Biochemist: The target is an exonuclease domain-containing protein from Nitrincola: MLIIDIEASGLHPDHSYPIEVGIYNAAKPDSSFSFLIQPHADWSYWDECAEEIHGISRTDLETDGITIETACDRLNHYIRLHSPEQPSVISDAPDFDFMWLRCLFNAAGQRMQFKVAGIDSVLEASRQATLFGELERQEMPHRALADARIIGEILQGYLIQR

The starting nanobody is: QVQLVESGGGLVQPGGSLRLSCAASGFTFSSYIMTWVRQAPGKGPEWIATITTSGITYYADSTKGRFTISRDNAKNTLYLQMTSLKPEDTALYYCARGSRPHSFKGAFVIRGPGTQVTVSS

Predicted structure:
Amino acid sequence: MLIIDIEASGLHPDHSYPIEVGIYNAAKPDSSFSFLIQPHADWSYWDECAEEIHGISRTDLETDGITIETACDRLNHYIRLHSPEQPSVISDAPDFDFMWLRCLFNAAGQRMQFKVAGIDSVLEASRQATLFGELERQEMPHRALADARIIGEILQGYLIQR
Amino acid sequence: QVQLVESGGGLVQPGGSLRLSCAASGFTFSSYIMTWVRQAPGKGPEWIATITTSGITYYADSTKGRFTISRDNAKNTLYLQMTSLKPEDTALYYCARGSRPHSFKGAFVIRGPGTQVTVSS
Repeated sequence: MLIIDIEASGLHPDHSYPIEVGIYNAAKPDSSFSFLIQPHADWSYWDECAEEIHGISRTDLETDGITIETACDRLNHYIRLHSPEQPSVISDAPDFDFMWLRCLFNAAGQRMQFKVAGIDSVLEASRQATLFGELERQEMPHRALADARIIGEILQGYLIQR
Repeated sequence: QVQLVESGGGLVQPGGSLRLSCAASGFTFSSYIMTWVRQAPGKGPEWIATITTSGITYYADSTKGRFTISRDNAKNTLYLQMTSLKPEDTALYYCARGSRPHSFKGAFVIRGPGTQVTVSS
């Protein structure tokens, strides 16, 4: 089970772009990873309110970020390796995470080789409201891997309870 | 239990105006970023506007200057004032809450049943 979380440059879904991606692998937690993304030249939107939440500066992206091409290659390779039959990741916000990933892959000119699924793909509707209520009570660090780990650990607890 | 219930939709002529409301219950309304989303038949959801907990607003390019999002935290109510309506604005309009307090995420996941807006001459 792979959980994805993504931090973006701002709130505007049409102008914002992904700045950090985290993948939590519930089956192999030590192989979980994150990276910052060096912005594409056309990516200029910056929301200081978002920066106050996630704590990532534009300088951090320029200094420590990987290229958009490397980011896409890494995501496609890792997700296909660890989810080979139906390559997919799970998100608590699949519409937004899909929009960020589409932005990334389009900018790189690469094809997204996996699906983004919601919590509903692995959990019955009767249990989803309880899970989202538990997520609401979490103090999220607002960093991609740390948030993905919290989501993944809570979701795994529900799946163990048959 | 989280509930969002939209109202104020209807049939309106092009160039007309409507005000949508969203009554919220079951959560601390003032702690969440709130969003309006619309979905036309056979299309995916389209983000329209977001308002932060502090009242900062963001608008989609297609509706900027025509639509105004606002909130009343004392009444747990979100609003969308729509003006200069066009046939392209015909859709089911939802209010949505993020999955996490003070988060910019999950705006489409926790939503109401929607209110229909039809713009036709």

Structural biologist: All the structures here are computed, so every effect on binding is a prediction rather than a measurement.

Biochemist: The first trial changes Tyr32 to Lys in the binder's CDR1, numbering sequentially along each chain. Is that bad news for binding?

Structural biologist: Yes, it's predicted to be bad news. Tyr32 lies against the target's Glu136 and hydrogen-bonds to it. Lysine could pair with glutamate in principle, but this variant has no reliable modelled placement, so its contacts are unknown. The starting design remains the current lead.

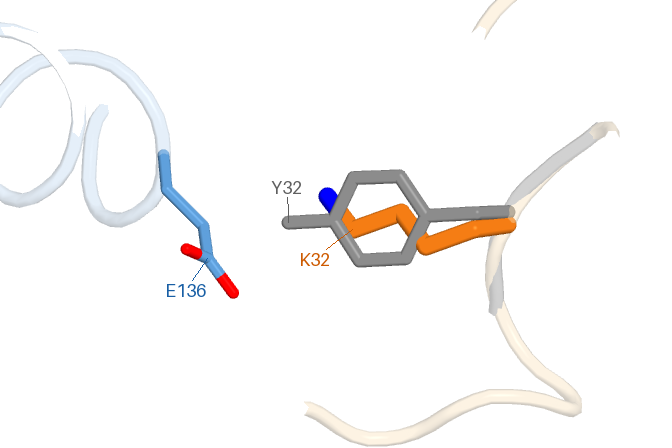
Tyr32 to Lys, overlaid on the earlier pose near target Glu136, with the old side chain gray, the new one orange and target residues blue. In every panel, a dashed line is a polar contact in that particular model; the text follows the consensus of the predictions, so the two can differ.

Biochemist: How would Tyr32 to Phe change engagement with the target?

Structural biologist: It strengthens predicted engagement and becomes the current lead. The ring still rests on target Glu136, so the lost hydrogen bond seems dispensable. Elsewhere, binder Ser99 gains contact with target Phe132, and binder Phe104 trades target Ile53 for Gly10.

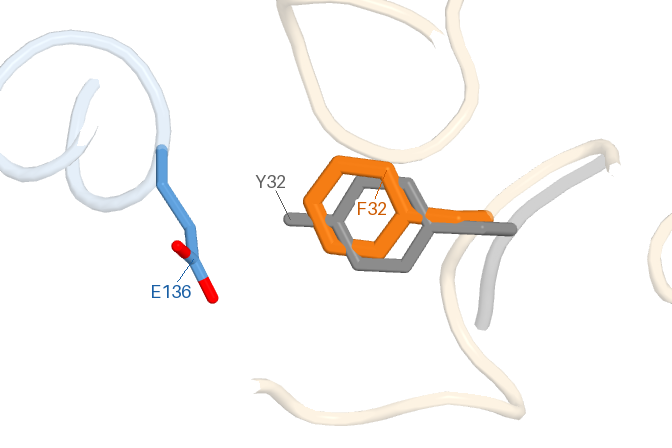
Tyr32 to Phe beside target Glu136.

Biochemist: Is the variant with Arg100 to Asn, in CDR3, predicted to bind more strongly?

Structural biologist: No, it's predicted to bind far more weakly. Arg100 forms salt bridges with the target's Asp5, Asp92 and Asp147 and leans on Met140. With asparagine, the binder cannot be placed with confidence. A short, neutral side chain probably cannot satisfy that acidic cluster.

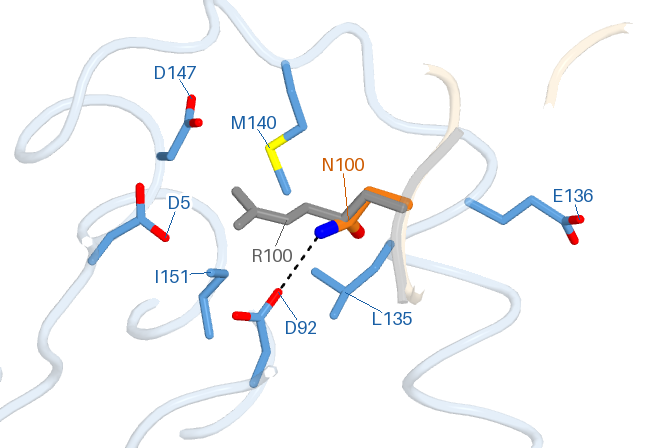
Arg100 to Asn among target Asp5, Asp92, Met140 and Asp147.

Biochemist: Is Phe104 to Pro, also in CDR3, bad news for binding?

Structural biologist: No, the prediction is good news, and proline joins the current lead. Phenylalanine touches the target's Gly10, Leu11 and Ala50, while proline keeps only Leu11. Binder Ser99 also loses its packing against target Asp92. These contacts don't explain the gain, though proline may steady the loop in a useful shape.

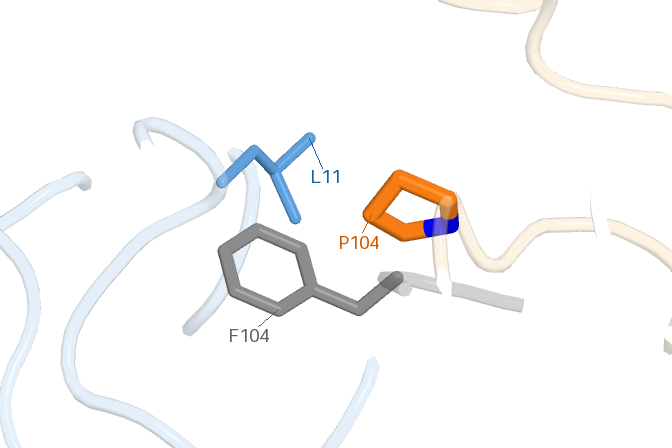
Phe104 to Pro beside target Leu11, with the old binder overlaid on the new pose.

Biochemist: What would Ser99 to Leu, in the same loop, do to engagement?

Structural biologist: It weakens modelled engagement. Serine hydrogen-bonds to target Asp92 and touches Phe132. Leucine rests against both, and Ala93 too, but cannot make that bond. The binder's Pro101 and Ile110 also lose contact with target Glu136 and Phe132, respectively. A small polar residue seems better suited beside the aspartate.

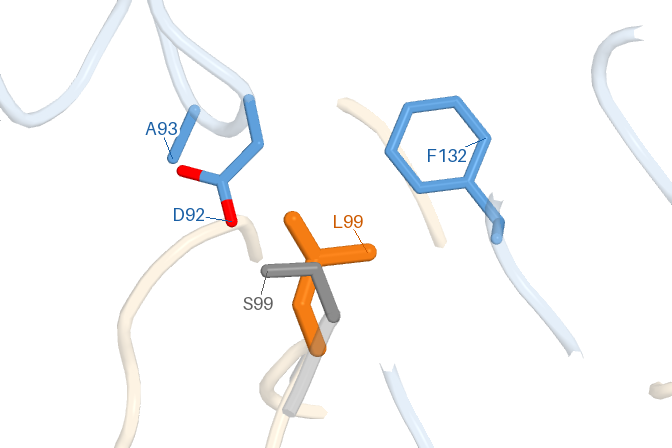
Ser99 to Leu with target Asp92, Ala93 and Phe132.

Biochemist: Is Ser54 to Arg, in CDR2, expected to give stronger binding?

Structural biologist: No, predicted binding is comparable, so the current lead keeps serine. Ser54 has no consistent partner, whereas arginine forms a salt bridge with target Glu52. The cost of ordering and desolvating a long, charged side chain may cancel the benefit.

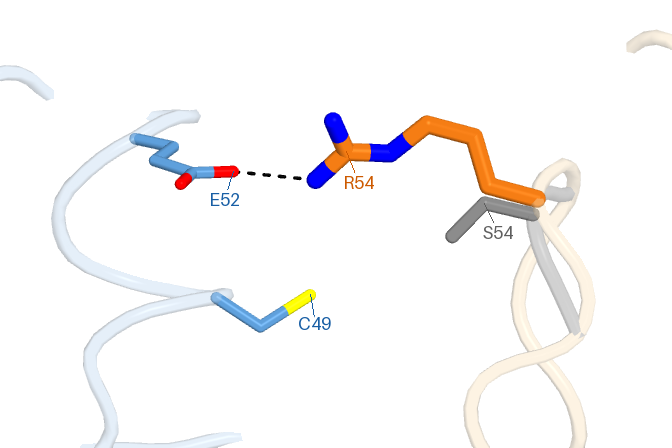
Ser54 to Arg near target Cys49 and Glu52.

Biochemist: The next trial combines Ile33 to Leu in CDR1 with Ser99 to Ile and Gly106 to Phe in CDR3. Is that bad news?

Structural biologist: Yes, very bad news for predicted binding. Ile33 grazes target Leu11, while leucine finds no lasting contact. Ile99 presses on target Asp92 without serine's hydrogen bond or its contact with Phe132. Phe106 sits against target Phe96, which glycine only brushes. The binder shifts, and its Ala107 leaves Phe96. Crowding is plausible, but no single mutation can be blamed.

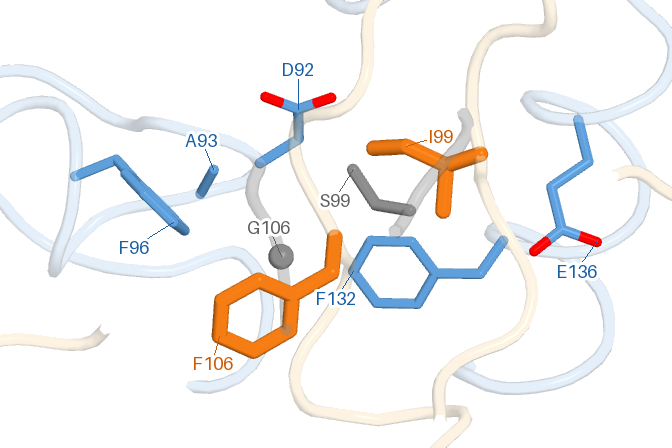
Ser99 to Ile and Gly106 to Phe near target Asp92, Ala93, Phe96 and Phe132.

Biochemist: How would Pro104 to Tyr change engagement?

Structural biologist: It greatly weakens computed engagement. Proline touches just target Leu11. Tyrosine adds packing against the target's Ala8, Ala50, Ile53, His54 and Trp100, plus hydrogen bonds to Glu7 and the Ala8 backbone. Binder Asp61 gains a hydrogen bond to target His15, while binder Ala107 loses target Phe96. The contacts don't readily explain so large a drop, but proline outranks both aromatic residues here, perhaps because loop shape matters more.

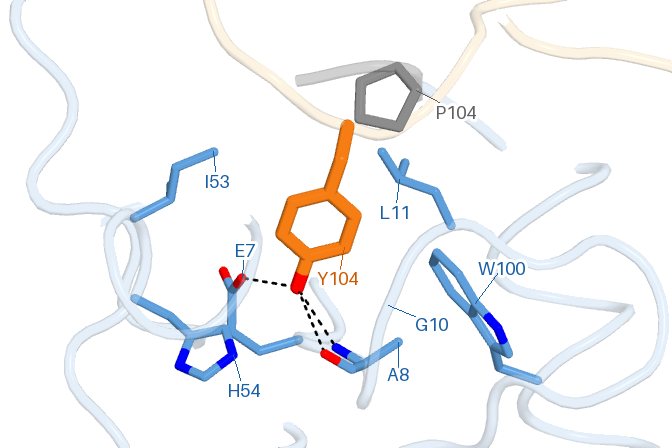
Pro104 to Tyr among target Glu7, Ala8, Leu11, Ile53, His54 and Trp100.

Biochemist: Is the variant with Ala107 to Leu, in CDR3, predicted to bind more strongly?

Structural biologist: No, it's expected to bind more weakly. Either residue rests on target Phe96. The binder's Ser99 and Arg100 even gain packing against target Asp92, and the backbone of binder Phe108 gains a hydrogen bond to target Asp95. That leaves the decline unexplained, though space may be tight.

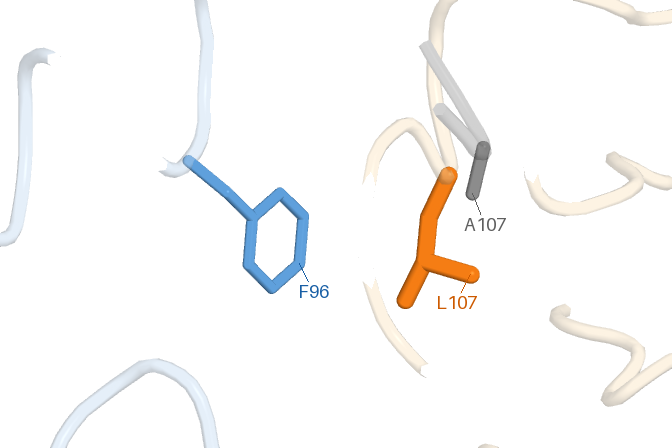
Ala107 to Leu beside target Phe96.

Biochemist: Is Arg97 to Tyr, at the start of CDR3, bad news for binding?

Structural biologist: Yes, predicted binding is much worse. Arg97 makes a salt bridge with target Glu136, which neutral tyrosine cannot reproduce, and the variant has no dependable bound arrangement.

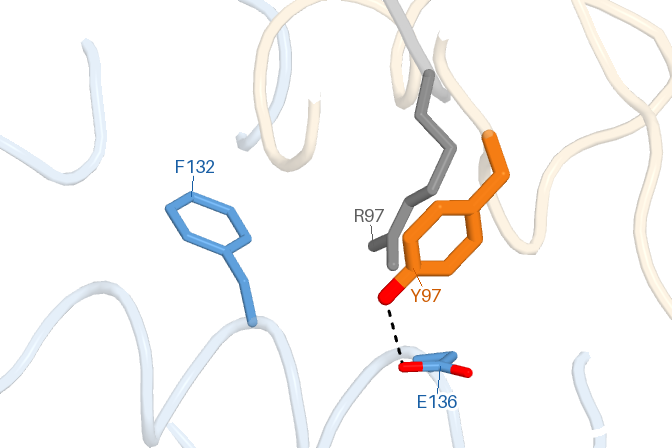
Arg97 to Tyr near target Phe132 and Glu136.

Biochemist: And how would Arg97 to Glu affect engagement?

Structural biologist: It sharply weakens predicted engagement. The salt bridge partner of target Glu136 becomes a like charge, and the binder's placement is again uncertain. Both replacements suggest that arginine's positive charge matters, although it might also support the loop.

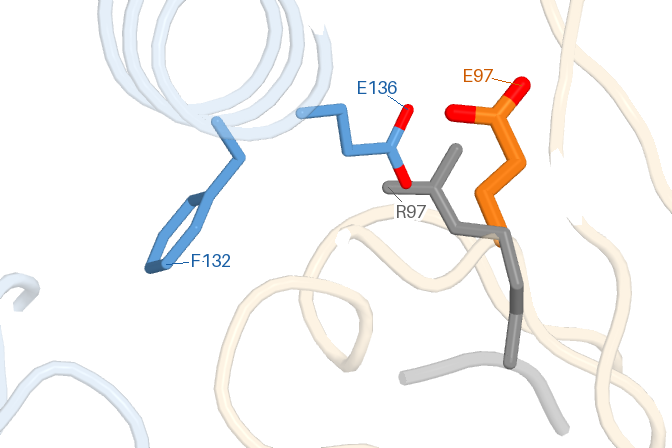
Arg97 to Glu near target Phe132 and Glu136.

Biochemist: Is Arg100 to His predicted to give stronger binding?

Structural biologist: No, modelled binding is weaker. Histidine stays against target Met140 but loses the salt bridges to Asp5, Asp92 and Asp147. Binder Ala107 leaves target Phe96, while binder Asp61 gains a hydrogen bond to target His15. Like asparagine, histidine probably lacks the reach and charge this site favors.

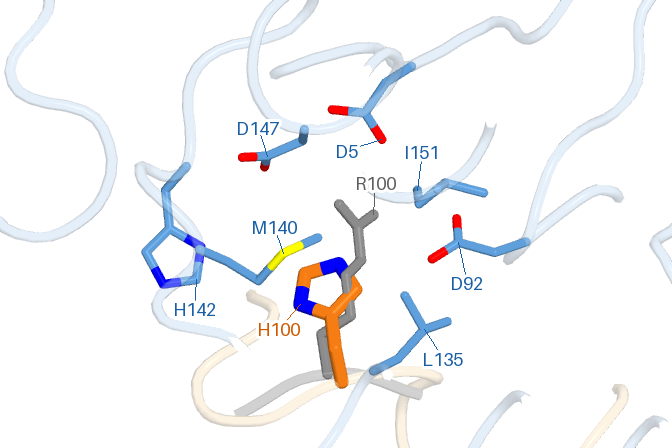
Arg100 to His among target Asp5, Asp92, Met140 and Asp147.

Biochemist: The next trial combines Phe32 to Tyr, Ser54 to Arg and, in CDR3, Ile110 to Tyr. Is that bad news?

Structural biologist: No, it's good news for predicted binding, and this becomes the current lead. Tyr32 lies against target Glu136 as phenylalanine does, and Arg54 adds its salt bridge to target Glu52. Tyr110 keeps isoleucine's contact with target Phe132 and adds a hydrogen bond to the Asp92 backbone.

Elsewhere, binder Thr28 gains hydrogen bonds to target Glu136, and binder Ser99 settles against Asp92. The binder's Arg97 loses its salt bridge, and its Val109 leaves target Phe132. Tyr110 is a tempting explanation, since earlier comparisons favor Phe32 and find Arg54 neutral, but no variant isolates it.

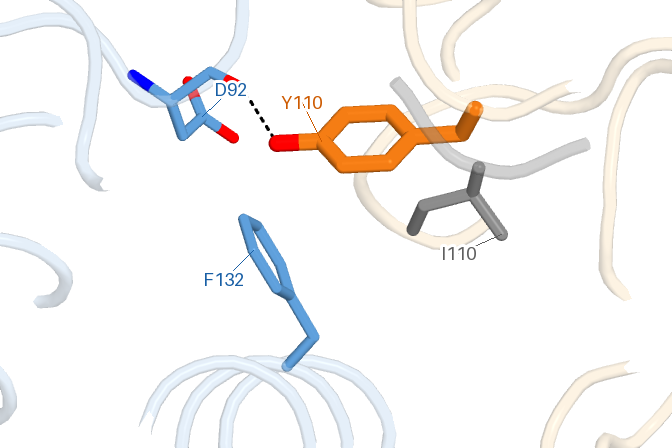
Ile110 to Tyr with target Asp92 and Phe132.

Biochemist: How would Tyr32 to Phe, Ile33 to Phe and Ser99 to Thr together change engagement?

Structural biologist: They greatly weaken predicted engagement. Phe32 stays on target Glu136, and Phe33 turns a glancing contact with target Leu11 into packing against Leu11 and Ile53. Thr99 touches target Phe132 instead of hydrogen-bonding to Asp92. The binder's framework Trp47 leaves target His12 for Leu11, Phe96 and Met99, and binder Thr28 loses its bonds to Glu136. Phe32 helps alone in an earlier trial, so I suspect the other mutations, but their effects can't be separated.

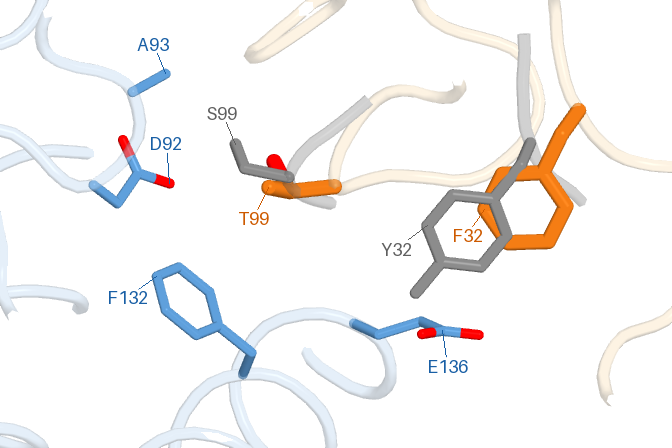
Ser99 to Thr and Tyr32 to Phe near target Asp92, Ala93, Phe132 and Glu136.

Biochemist: Is the Gly106 to Leu variant predicted to bind more strongly?

Structural biologist: No, it's predicted to bind far more weakly. Glycine skims the target's Ala93 and Phe96. Leucine lies against Phe96, but the binder's Ala107 and Phe108 lose that ring, and its Tyr110 loses the hydrogen bond to target Asp92. Bulk here seems to displace the neighbours, which also fits the earlier Phe106 combination.

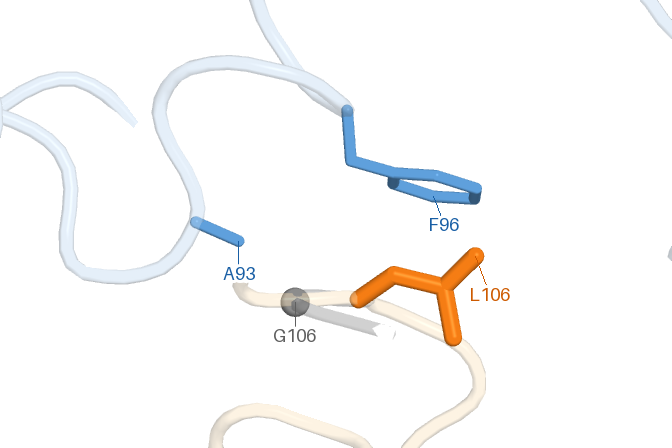
Gly106 to Leu beside target Ala93 and Phe96.

Biochemist: Which design ranks best overall?

Structural biologist: The one that differs from the start by Ser54 to Arg, Phe104 to Pro and Ile110 to Tyr, with position 32 back at tyrosine. Its predicted binding is far better than the starting design's, and its interface is modelled with confidence: QVQLVESGGGLVQPGGSLRLSCAASGFTFSSYIMTWVRQAPGKGPEWIATITTRGITYYADSTKGRFTISRDNAKNTLYLQMTSLKPEDTALYYCARGSRPHSPKGAFVYRGPGTQVTVSS

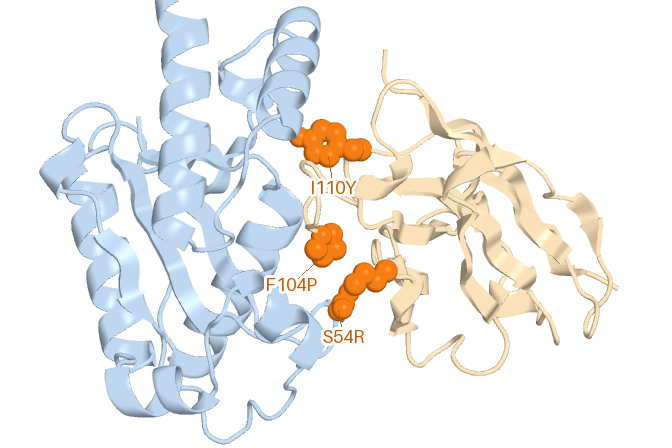
The whole final complex, with the target pale blue, the binder pale orange and the side chains that differ from the start as orange spheres.

Biochemist: So what does this target want from a binder?

Structural biologist: The predictions favor a CDR3 that brings long, positive side chains to an acidic surface. Binder Arg100 pairs with target Asp5, Asp92 and Asp147, and binder Lys105, never varied, with Asp5 and Asp97. Binder Arg97 is also preferred, although its salt bridge is absent from the best design.

Around those charges, they favor an aromatic ring at binder position 32 against target Glu136, serine at 99 bonding to target Asp92, and proline at 104 against target Leu11. Tyrosine at 110 looks useful, with support only from a combination. The binder's Gly106 and Ala107 do best staying small beside target Phe96, where binder Phe108 also rests.

They argue against removing the charge at binder positions 97 or 100, or adding bulk at 99, 104, 106 or 107, even when the larger side chain makes new contacts.